# Minibinder mutations against primosomal replication protein N

The target was primosomal replication protein N from Betaproteobacteria.

Target sequence: MNRLELEASVVEMGSLRYTPAGIPAIECTLTHAGSVLEAGTPRQIEFNISAVALGEIVEGVMALGLGQPVRLSGFLARKHRNSRTLVFHITALQEIGRD

Starting binder: GRMTTERPITMPSGGSFLLTLVEDVDDNGSSATIYQYFLDANGEIAALTPRKTFDDLDEAREMFDMLAAYLRGELEDDADYFFYHFLNDDDDNQ

Predicted starting complex, target first:
Amino acid sequence: MNRLELEASVVEMGSLRYTPAGIPAIECTLTHAGSVLEAGTPRQIEFNISAVALGEIVEGVMALGLGQPVRLSGFLARKHRNSRTLVFHITALQEIGRD
Amino acid sequence: GRMTTERPITMPSGGSFLLTLVEDVDDNGSSATIYQYFLDANGEIAALTPRKTFDDLDEAREMFDMLAAYLRGELEDDADYFFYHFLNDDDDNQ
């Protein structure tokens, strides 16, 4: 099982690109800030993570405003073979709410 | 010398390409370049896509075959992301 759910917002939106077969792809940077319970202790957790979306989900990702809170579902994979960098592959998203 | 291999490709979704591999081998070394060309309804080249150049002929031939299979819809894994990077990013740090 390689499934990640993350509440985050987009802080940088990349340009729309395409695979050789014409599949749309977009990269972005997500920021997360939240509190979790670890070993009985609340912890404040904050980080940025590189993300990518391919295919039908790209339209929804591009429609996100910078800073808009969203719940993302997807998986983690290496940026490319032998990379130490992980990328979050977005496969679904759900708006958390509206201001 | 120079060797050119051409493969016309029709995707299951209907798009048509000409995929070419140009290999150059001389006393100073070897190189190979993959080209992807969009074809119009008459089979003529309508557009050129980004090139990829290799120093290793075996790698170039393997990638050429894999790219052809990808475009024909013959690969079963998550090839979309792999080929996204193949044409858009350099792979110079492994």
């Amino acid at each position: 099982m390689n499934r990640l759910e993350l509440e985050a917002s987009v802080v940088e939106m990349g340009s729309l690109r395409y695979t050789p077969a014409g599949i749309p792809a977009i990269e972005c940077t997500l920021t997360h800030a939240g509190s979790v319970l670890e070993a009985g202790t609340p912890r404040q957790i904050e980080f940025n993570i590189s993300a990518v979306a391919l295919g039908e989900i790209v339209e929804g990702v591009m429609a996100l405003g910078l800073g808009q809170p969203v719940r993302l579902s997807g998986f983690l994979a290496r940026k490319h073979r032998n990379s130490r960098t992980l990328v979050f592959h977005i496969t679904a998203l759900q708006e958390i709410g509206r201001d | 010398g120079r060797m050119t291999t051409e493969r016309p490709i029709t995707m299951p979704s209907g798009g048509s390409f000409l995929l070419t591999l140009v290999e150059d081998v001389d006393d100073n070394g070897s190189s190979a370049t993959i080209y992807q060309y969009f074809l119009d309804a008459n089979g003529e080249i309508a557009a050129l896509t980004p090139r990829k150049t290799f120093d290793d002929l075996d790698e170039a031939r393997e990638m050429f075959d894999m790219l052809a299979a990808y475009l024909r819809g013959e690969l079963e894994d998550d090839a979309d992301y792999f080929f996204y990077h193949f044409l858009n990013d350099d792979d110079d740090n492994q």

Nothing was tested at the bench; all structures and effects on binding were a model's predictions.

## Candidate 1

With H to E at position 85, predicted affinity for the target was higher than that of the starting binder. In the binder's second helix, H85 had hydrogen-bonded to the backbone of target K79. E85 lost that bond and sat near the like charge of target E27, so the contacts did not explain the gain. This candidate became the reference, the best design so far and the base for further mutations.

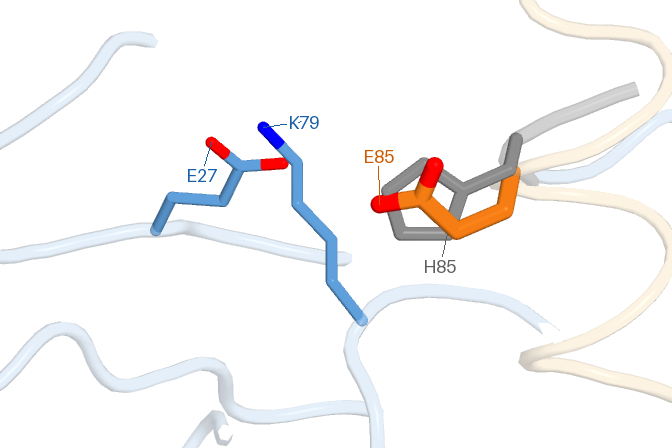
H to E at position 85 near target E27 and K79, with the old side chain gray, the new one orange and target residues blue. Dashes in these pictures mark polar contacts in a single prediction; the text follows the consensus of the predictions, so the two can differ.

## Candidate 2

G to R at position 15, P to Q at position 50, E to F at position 59 and F to V at position 86: predicted favorable. Two binder strand positions gained hydrogen bonds to the target backbone, R15 reaching target A21 and G22, and Q50 reaching target Y18. Both side chains offer donors that glycine and proline lack. Positions 59 and 86 made no lasting contact before or after.

The binder also shifted: its F17, Q36 and F38 gained packing, while its Y70 lost its hold on target T19, P20 and A21. No single mutation could be credited, and all four entered the reference.

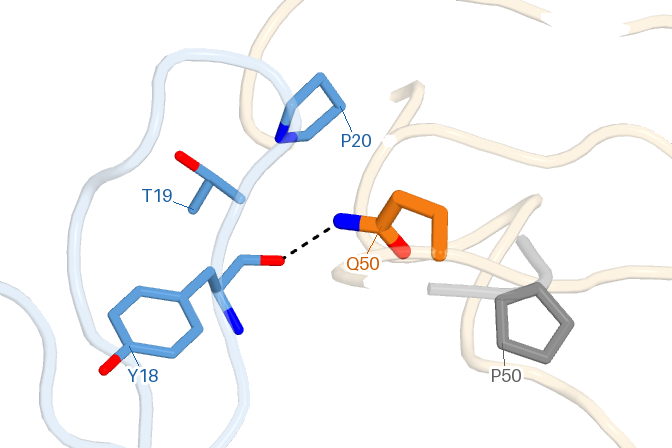
P to Q at position 50 near target Y18, T19 and P20, with the old binder overlaid on the new pose.

## Candidate 3

Logged F to I at position 38, Y to Q at position 70, D to S at position 80 and L to V at position 87. Predicted affinity: greatly worsened. The binder could no longer be placed reliably. Its F38 had rested on target Y18 and G22, and its D80 had hydrogen-bonded to target T19 and the A21 backbone; the other two residues made only glancing contact. Losing the ring or the carboxylate was a plausible cause. The reference stood.

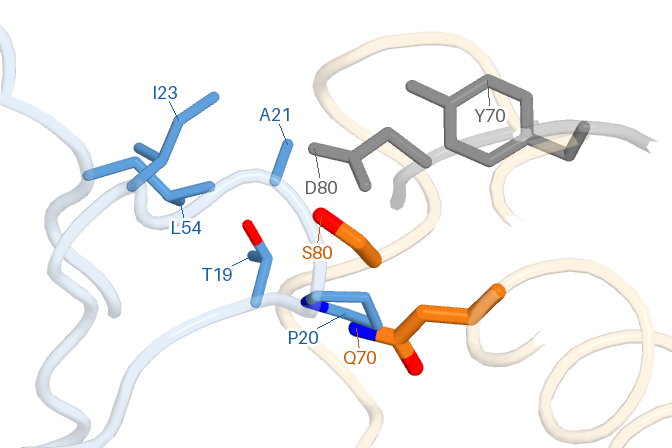
D to S at position 80 and Y to Q at position 70, near target T19, P20, A21 and I23.

## Candidate 4

With N to D at position 28 and F to L at position 83, computed affinity seemed about the same as the reference's. Binder loop position 28 stayed out of the interface, and the smaller L83 only grazed target P20, where F83 had packed. Binder Y70 regained contact with that proline while F17 and F38 lost their packing, perhaps an even trade. Neither mutation was kept.

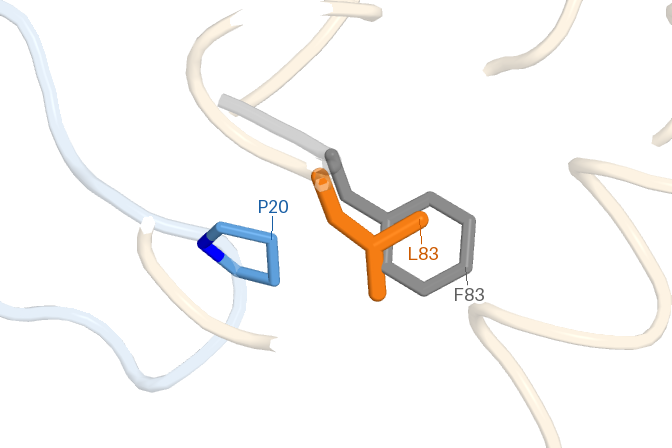
F to L at position 83, beside target P20.

## Candidate 5

Y to F at position 70 with F to L at position 83: favorable for modelled binding. In the binder's first helix, Y70 had only brushed target A21, whereas F70 settled against both P20 and A21. Binder L83 again touched target P20 lightly. Since L83 had brought no gain in candidate 4, F70 was the likelier contributor, perhaps because a ring without a hydroxyl suited this nonpolar loop tip. Both mutations joined the reference.

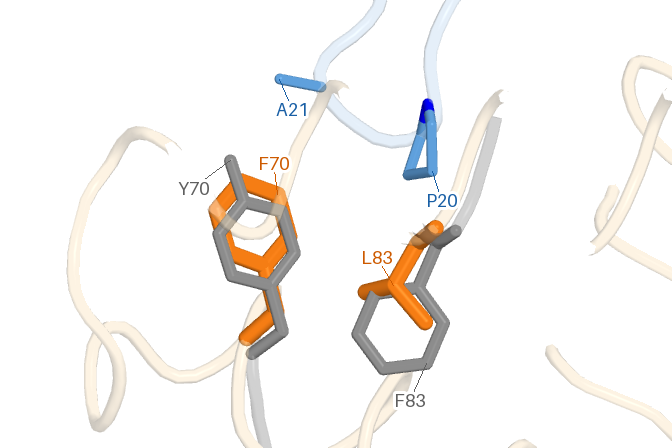
Y to F at position 70 and F to L at position 83, beside target P20 and A21.

## Candidate 6

Logged Y to D at position 84 and N to F at position 88. Expected affinity: much worsened. Binder Y84 had lain across target Y18, T19 and A25 and hydrogen-bonded to E27. D84 instead formed a salt bridge with target R17 and touched P20. Binder position 88 exchanged a hydrogen bond to target R17 for packing against R17 and E27, and binder D80 lost its bond to target T19. The new charge pair apparently could not repay these losses, and both mutations were dropped.

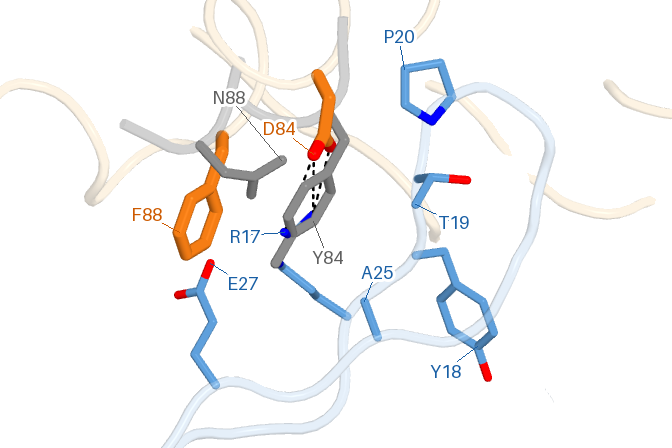
Y to D at position 84 and N to F at position 88, near target R17, T19, A25 and E27.

## Candidate 7

With Q to L at position 50 and D to I at position 80, predicted affinity was far lower than the reference's. No dependable complex emerged. Binder Q50 had hydrogen-bonded to the backbone of target Y18, and binder D80 to target T19 and A21. Hydrocarbon side chains cannot make those bonds, which probably accounted for the decline. The reference was unchanged.

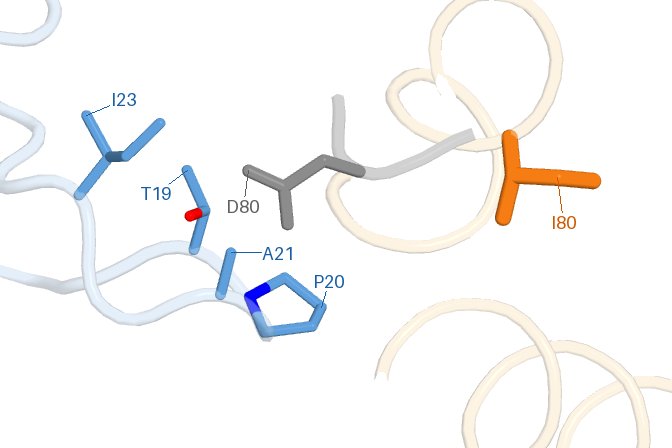
D to I at position 80 near target T19, P20, A21 and I23, with the candidate overlaid on the reference pose.

## Candidate 8

F to Y at position 70 with E to H at position 85: strongly unfavorable in the prediction. Both restored starting residues. Binder Y70 contacted target P20 and A21 as F70 had. Binder H85 leaned on target K79 and bonded to its backbone, where E85 had only skimmed target R78, K79 and H80. The contacts gave no reason for the loss, although it agreed with candidates 1 and 5. Neither reversion was kept.

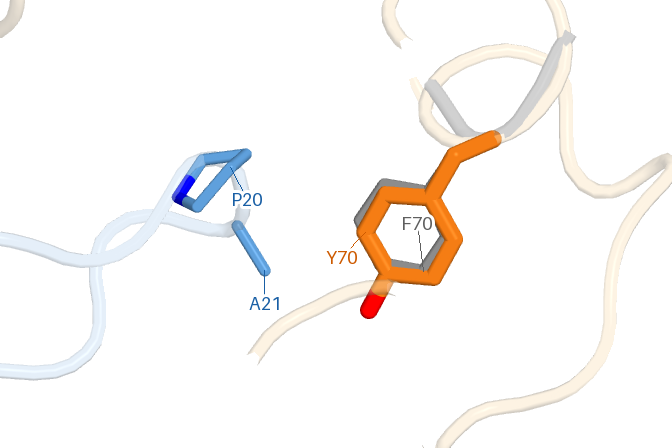
F to Y at position 70, beside target P20 and A21.

## Candidate 9

Logged F to L at position 70 and N to F at position 88. Computed affinity: worsened. Binder L70 hardly reached target P20, whereas F70 had covered P20 and A21. Binder F88 again lay against target R17 and E27 at the cost of a hydrogen bond, and binder L71 and Y84 each lost some packing. Either thinner cover of the loop or the missing bond could have been responsible. The reference stayed.

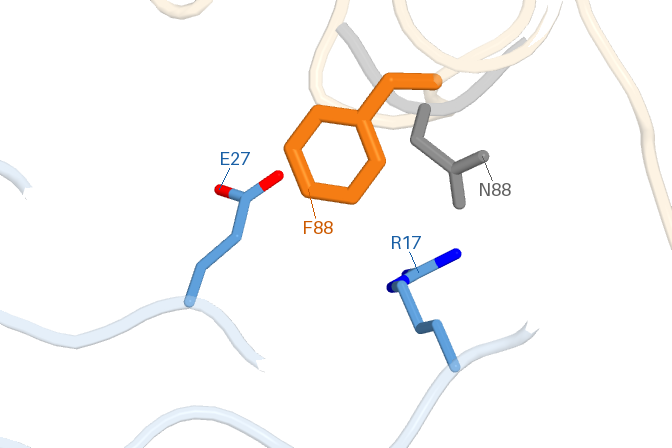
N to F at position 88, beside target R17 and E27.

## Candidate 10

With F to Y at position 70 and V to F at position 86, modelled affinity was lower than the reference's. Either ring at binder position 70 met target P20 and A21, and position 86 had no persistent contact, so the contacts left the result unexplained. A cost for placing a hydroxyl by the nonpolar loop would fit candidates 5 and 8 too, though none isolated it. The pair was discarded.

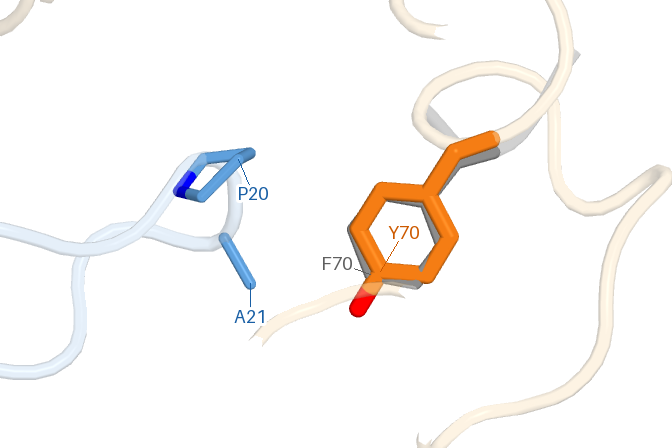
F to Y at position 70, with target P20 and A21.

## Candidate 11

D to S at position 26: essentially no predicted effect on binding. Neither residue at this site in the binder's second strand engaged the target, so removing the charge presumably mattered little. The reference kept D26.

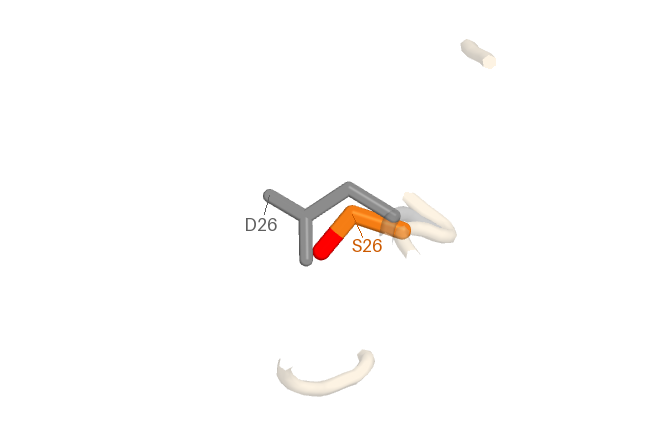
D to S at position 26, with no target residue near enough to show.

## Candidate 12

Logged E to F at position 85. Predicted affinity: sharply worsened. Binder E85 had only skirted target R78, K79 and H80, yet this mutation alone left the binder without a reliable placement. A bulky, rigid ring may have fitted poorly beside that polar, basic stretch, echoing the advantage of glutamate over histidine. E85 was retained.

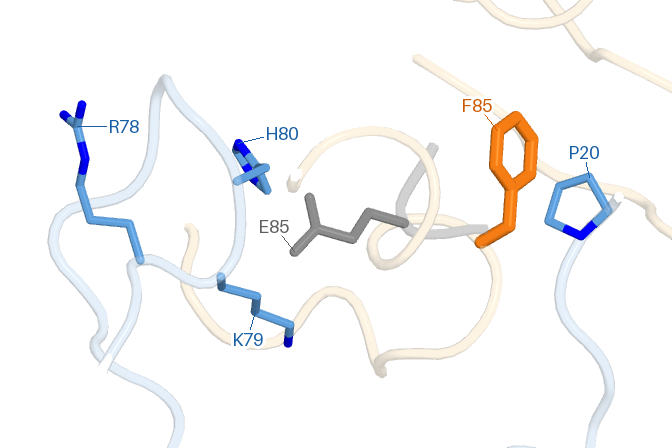
E to F at position 85, with target P20, R78, K79 and H80.

## Candidate 13

With F to T at position 38 and E to M at position 85, expected affinity roughly matched the reference's. Binder F38 by now had no stable target contact, and T38 made none. Binder M85 rested against target K79, suggesting that a flexible side chain could serve here without a negative charge. Neither mutation was adopted.

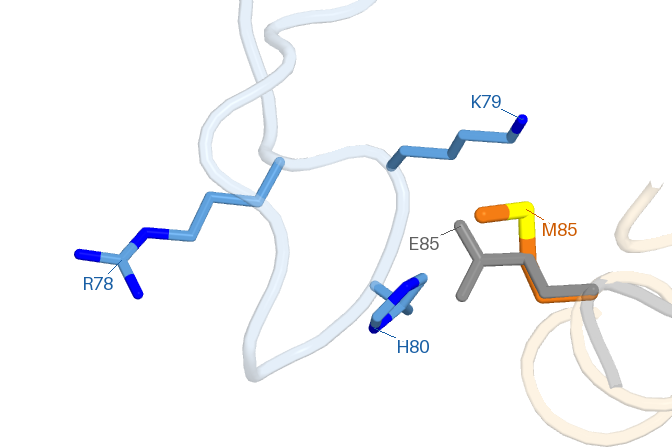
E to M at position 85, near target R78, K79 and H80.

## Candidate 14

T to S at position 49, L to S at position 83, E to D at position 85 and D to F at position 92: predicted highly unfavorable. The binder's placement became uncertain. Its T49, L83 and E85 had lightly touched target Y18, P20 and the K79 region, respectively, while its D92 had no regular partner. Shortening several peripheral side chains may have added up, but the cause could not be assigned. The reference stood.

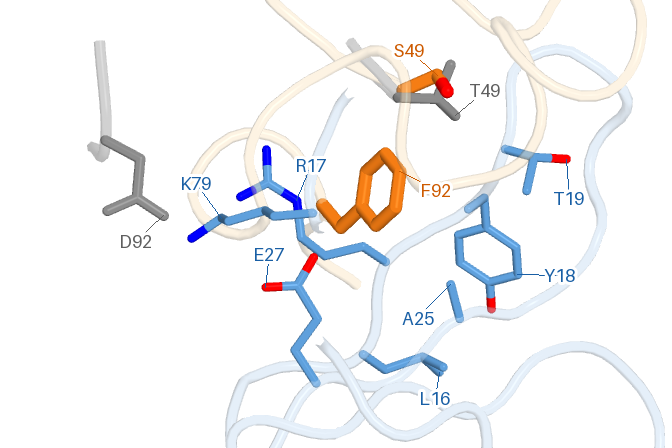
D to F at position 92 and T to S at position 49, overlaid on the reference pose, with target R17, Y18, E27 and K79.

## Candidate 15

Logged F to Q at position 17, D to P at position 80, Y to F at position 81 and Y to L at position 84. Modelled affinity: severely worsened. No convincing complex formed. Binder F17 had been marginal, but Y81 had sat against target L54 and H89, and binder D80 and Y84 had hydrogen-bonded to target T19 and E27, respectively. The replacements lacked those bonding groups, and proline might also have disturbed the second helix. None was carried forward.

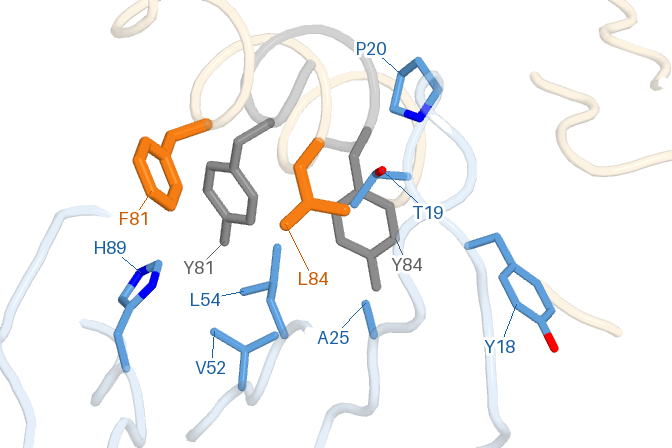
Y to L at position 84 and Y to F at position 81, near target T19, A25, L54 and H89.

## Candidate 16

With I to V at position 9, S to D at position 13 and E to Q at position 85, predicted affinity was higher than the reference's. Binder positions 9 and 13 made no sustained contact in either form. Q85 hydrogen-bonded to the backbone of target K79, which E85 had only grazed. Glutamine keeps glutamate's reach and flexibility while adding a donor, a plausible though unisolated source of the gain. All three mutations entered the reference.

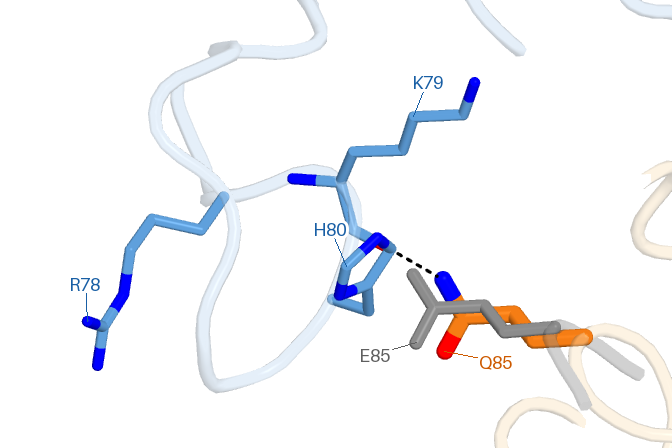
E to Q at position 85, near target R78, K79 and H80.

## Candidate 17

D to E at position 80: very unfavorable for computed binding. Binder D80 had nestled against target T19 and A21, hydrogen-bonding to both. E80 kept the charge, yet the binder could not be positioned with confidence. One extra methylene probably carried the carboxylate past its partners, implying that charge alone was not enough. D80 stayed.

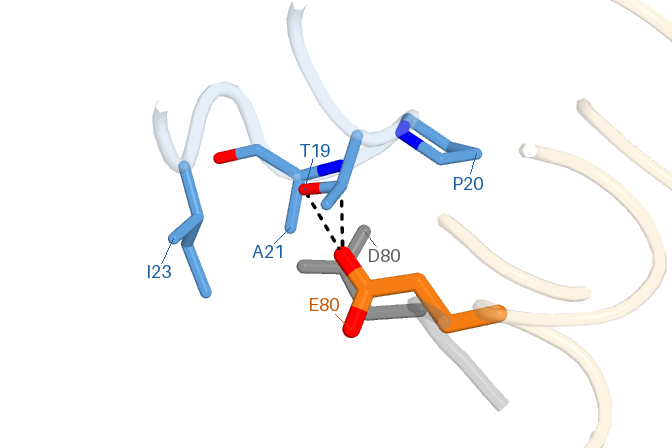
D to E at position 80, near target T19, P20, A21 and I23.

## Candidate 18

Logged Y to F at position 81 and Y to I at position 84. Expected affinity: greatly worsened. No trustworthy arrangement was found. Binder F81 kept the ring that had met target L54 and H89, whereas I84 lacked both the ring that had covered target T19 and A25 and the hydroxyl for bonding to E27. Position 84 was thus the stronger suspect, though untested alone. Both tyrosines were retained.

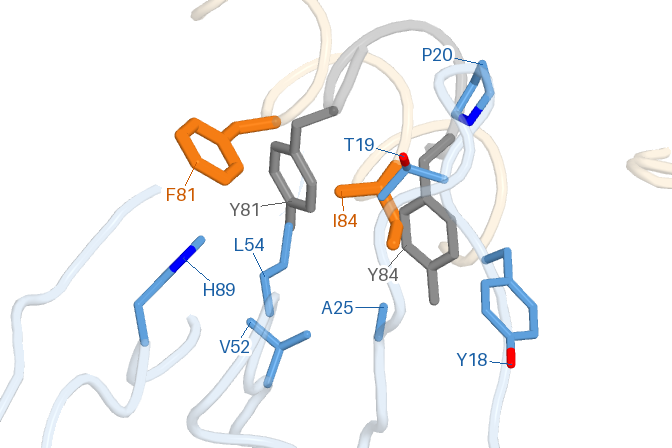
Y to I at position 84 and Y to F at position 81, near target T19, A25, L54 and H89.

## Candidate 19

With L to A at position 71, D to I at position 80, Y to Q at position 84 and D to G at position 89, predicted affinity fell far below the reference's. The complex was again uncertain. Binder L71 had pressed on target P20, while binder D89 had scarcely met target K79. Removing binder D80 and Y84, both in contact with target T19, probably weighed heavily, but the effects were inseparable. The reference was unchanged.

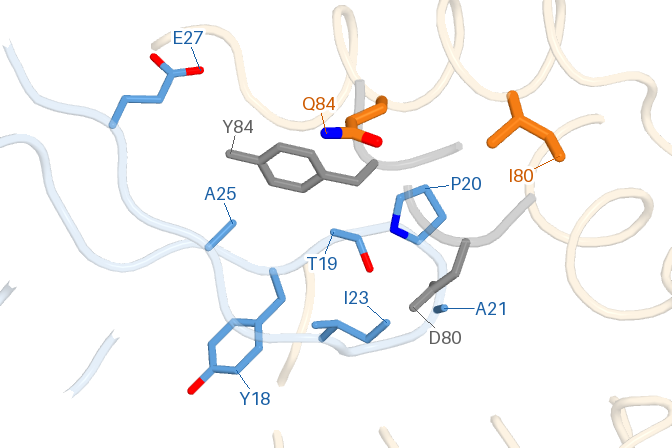
Y to Q at position 84 and D to I at position 80, near target T19, A21, A25 and E27.

## Final design and what the target wanted

Candidate 16 was the best overall, with predicted binding far better than the starting binder's. It carried the new residues V9, D13, R15, Q50, F59, F70, L83, Q85 and V86.

Final binder: GRMTTERPVTMPDGRSFLLTLVEDVDDNGSSATIYQYFLDANGEIAALTQRKTFDDLDFAREMFDMLAAFLRGELEDDADYFLYQVLNDDDDNQ

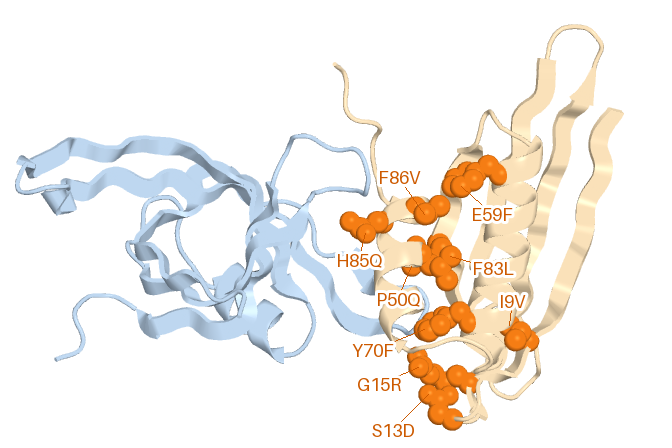
The final complex, with the target pale blue, the binder pale orange and side chains that differ from the start as orange spheres.

The predictions favored a nonpolar cup around target P20 and A21, built from binder M11, L67, F70, L71 and L83. Designs with phenylalanine at position 70 fared better than those with tyrosine or leucine. Around that cup, the polar side chains of binder R15, Q36 and Q50 hydrogen-bonded to the target backbone from Y18 to A21.

On the binder's second helix, the predictions favored a short aspartate at position 80 for target T19 and A21, and a tyrosine at position 84 to cover target T19 and A25 and bond to E27. Binder Y81 supplied a ring against target L54 and H89, and binder N88 met target R17. Position 85 appeared to suit a long, flexible side chain, with glutamine bonding to the target K79 backbone in the best design.

The clearest things to avoid, each predicted from a single mutation, were glutamate at binder position 80 and phenylalanine or histidine at position 85. Every candidate that replaced binder D80, Y81, Y84 or N88 also lost predicted affinity, although the last three were only ever changed alongside other residues.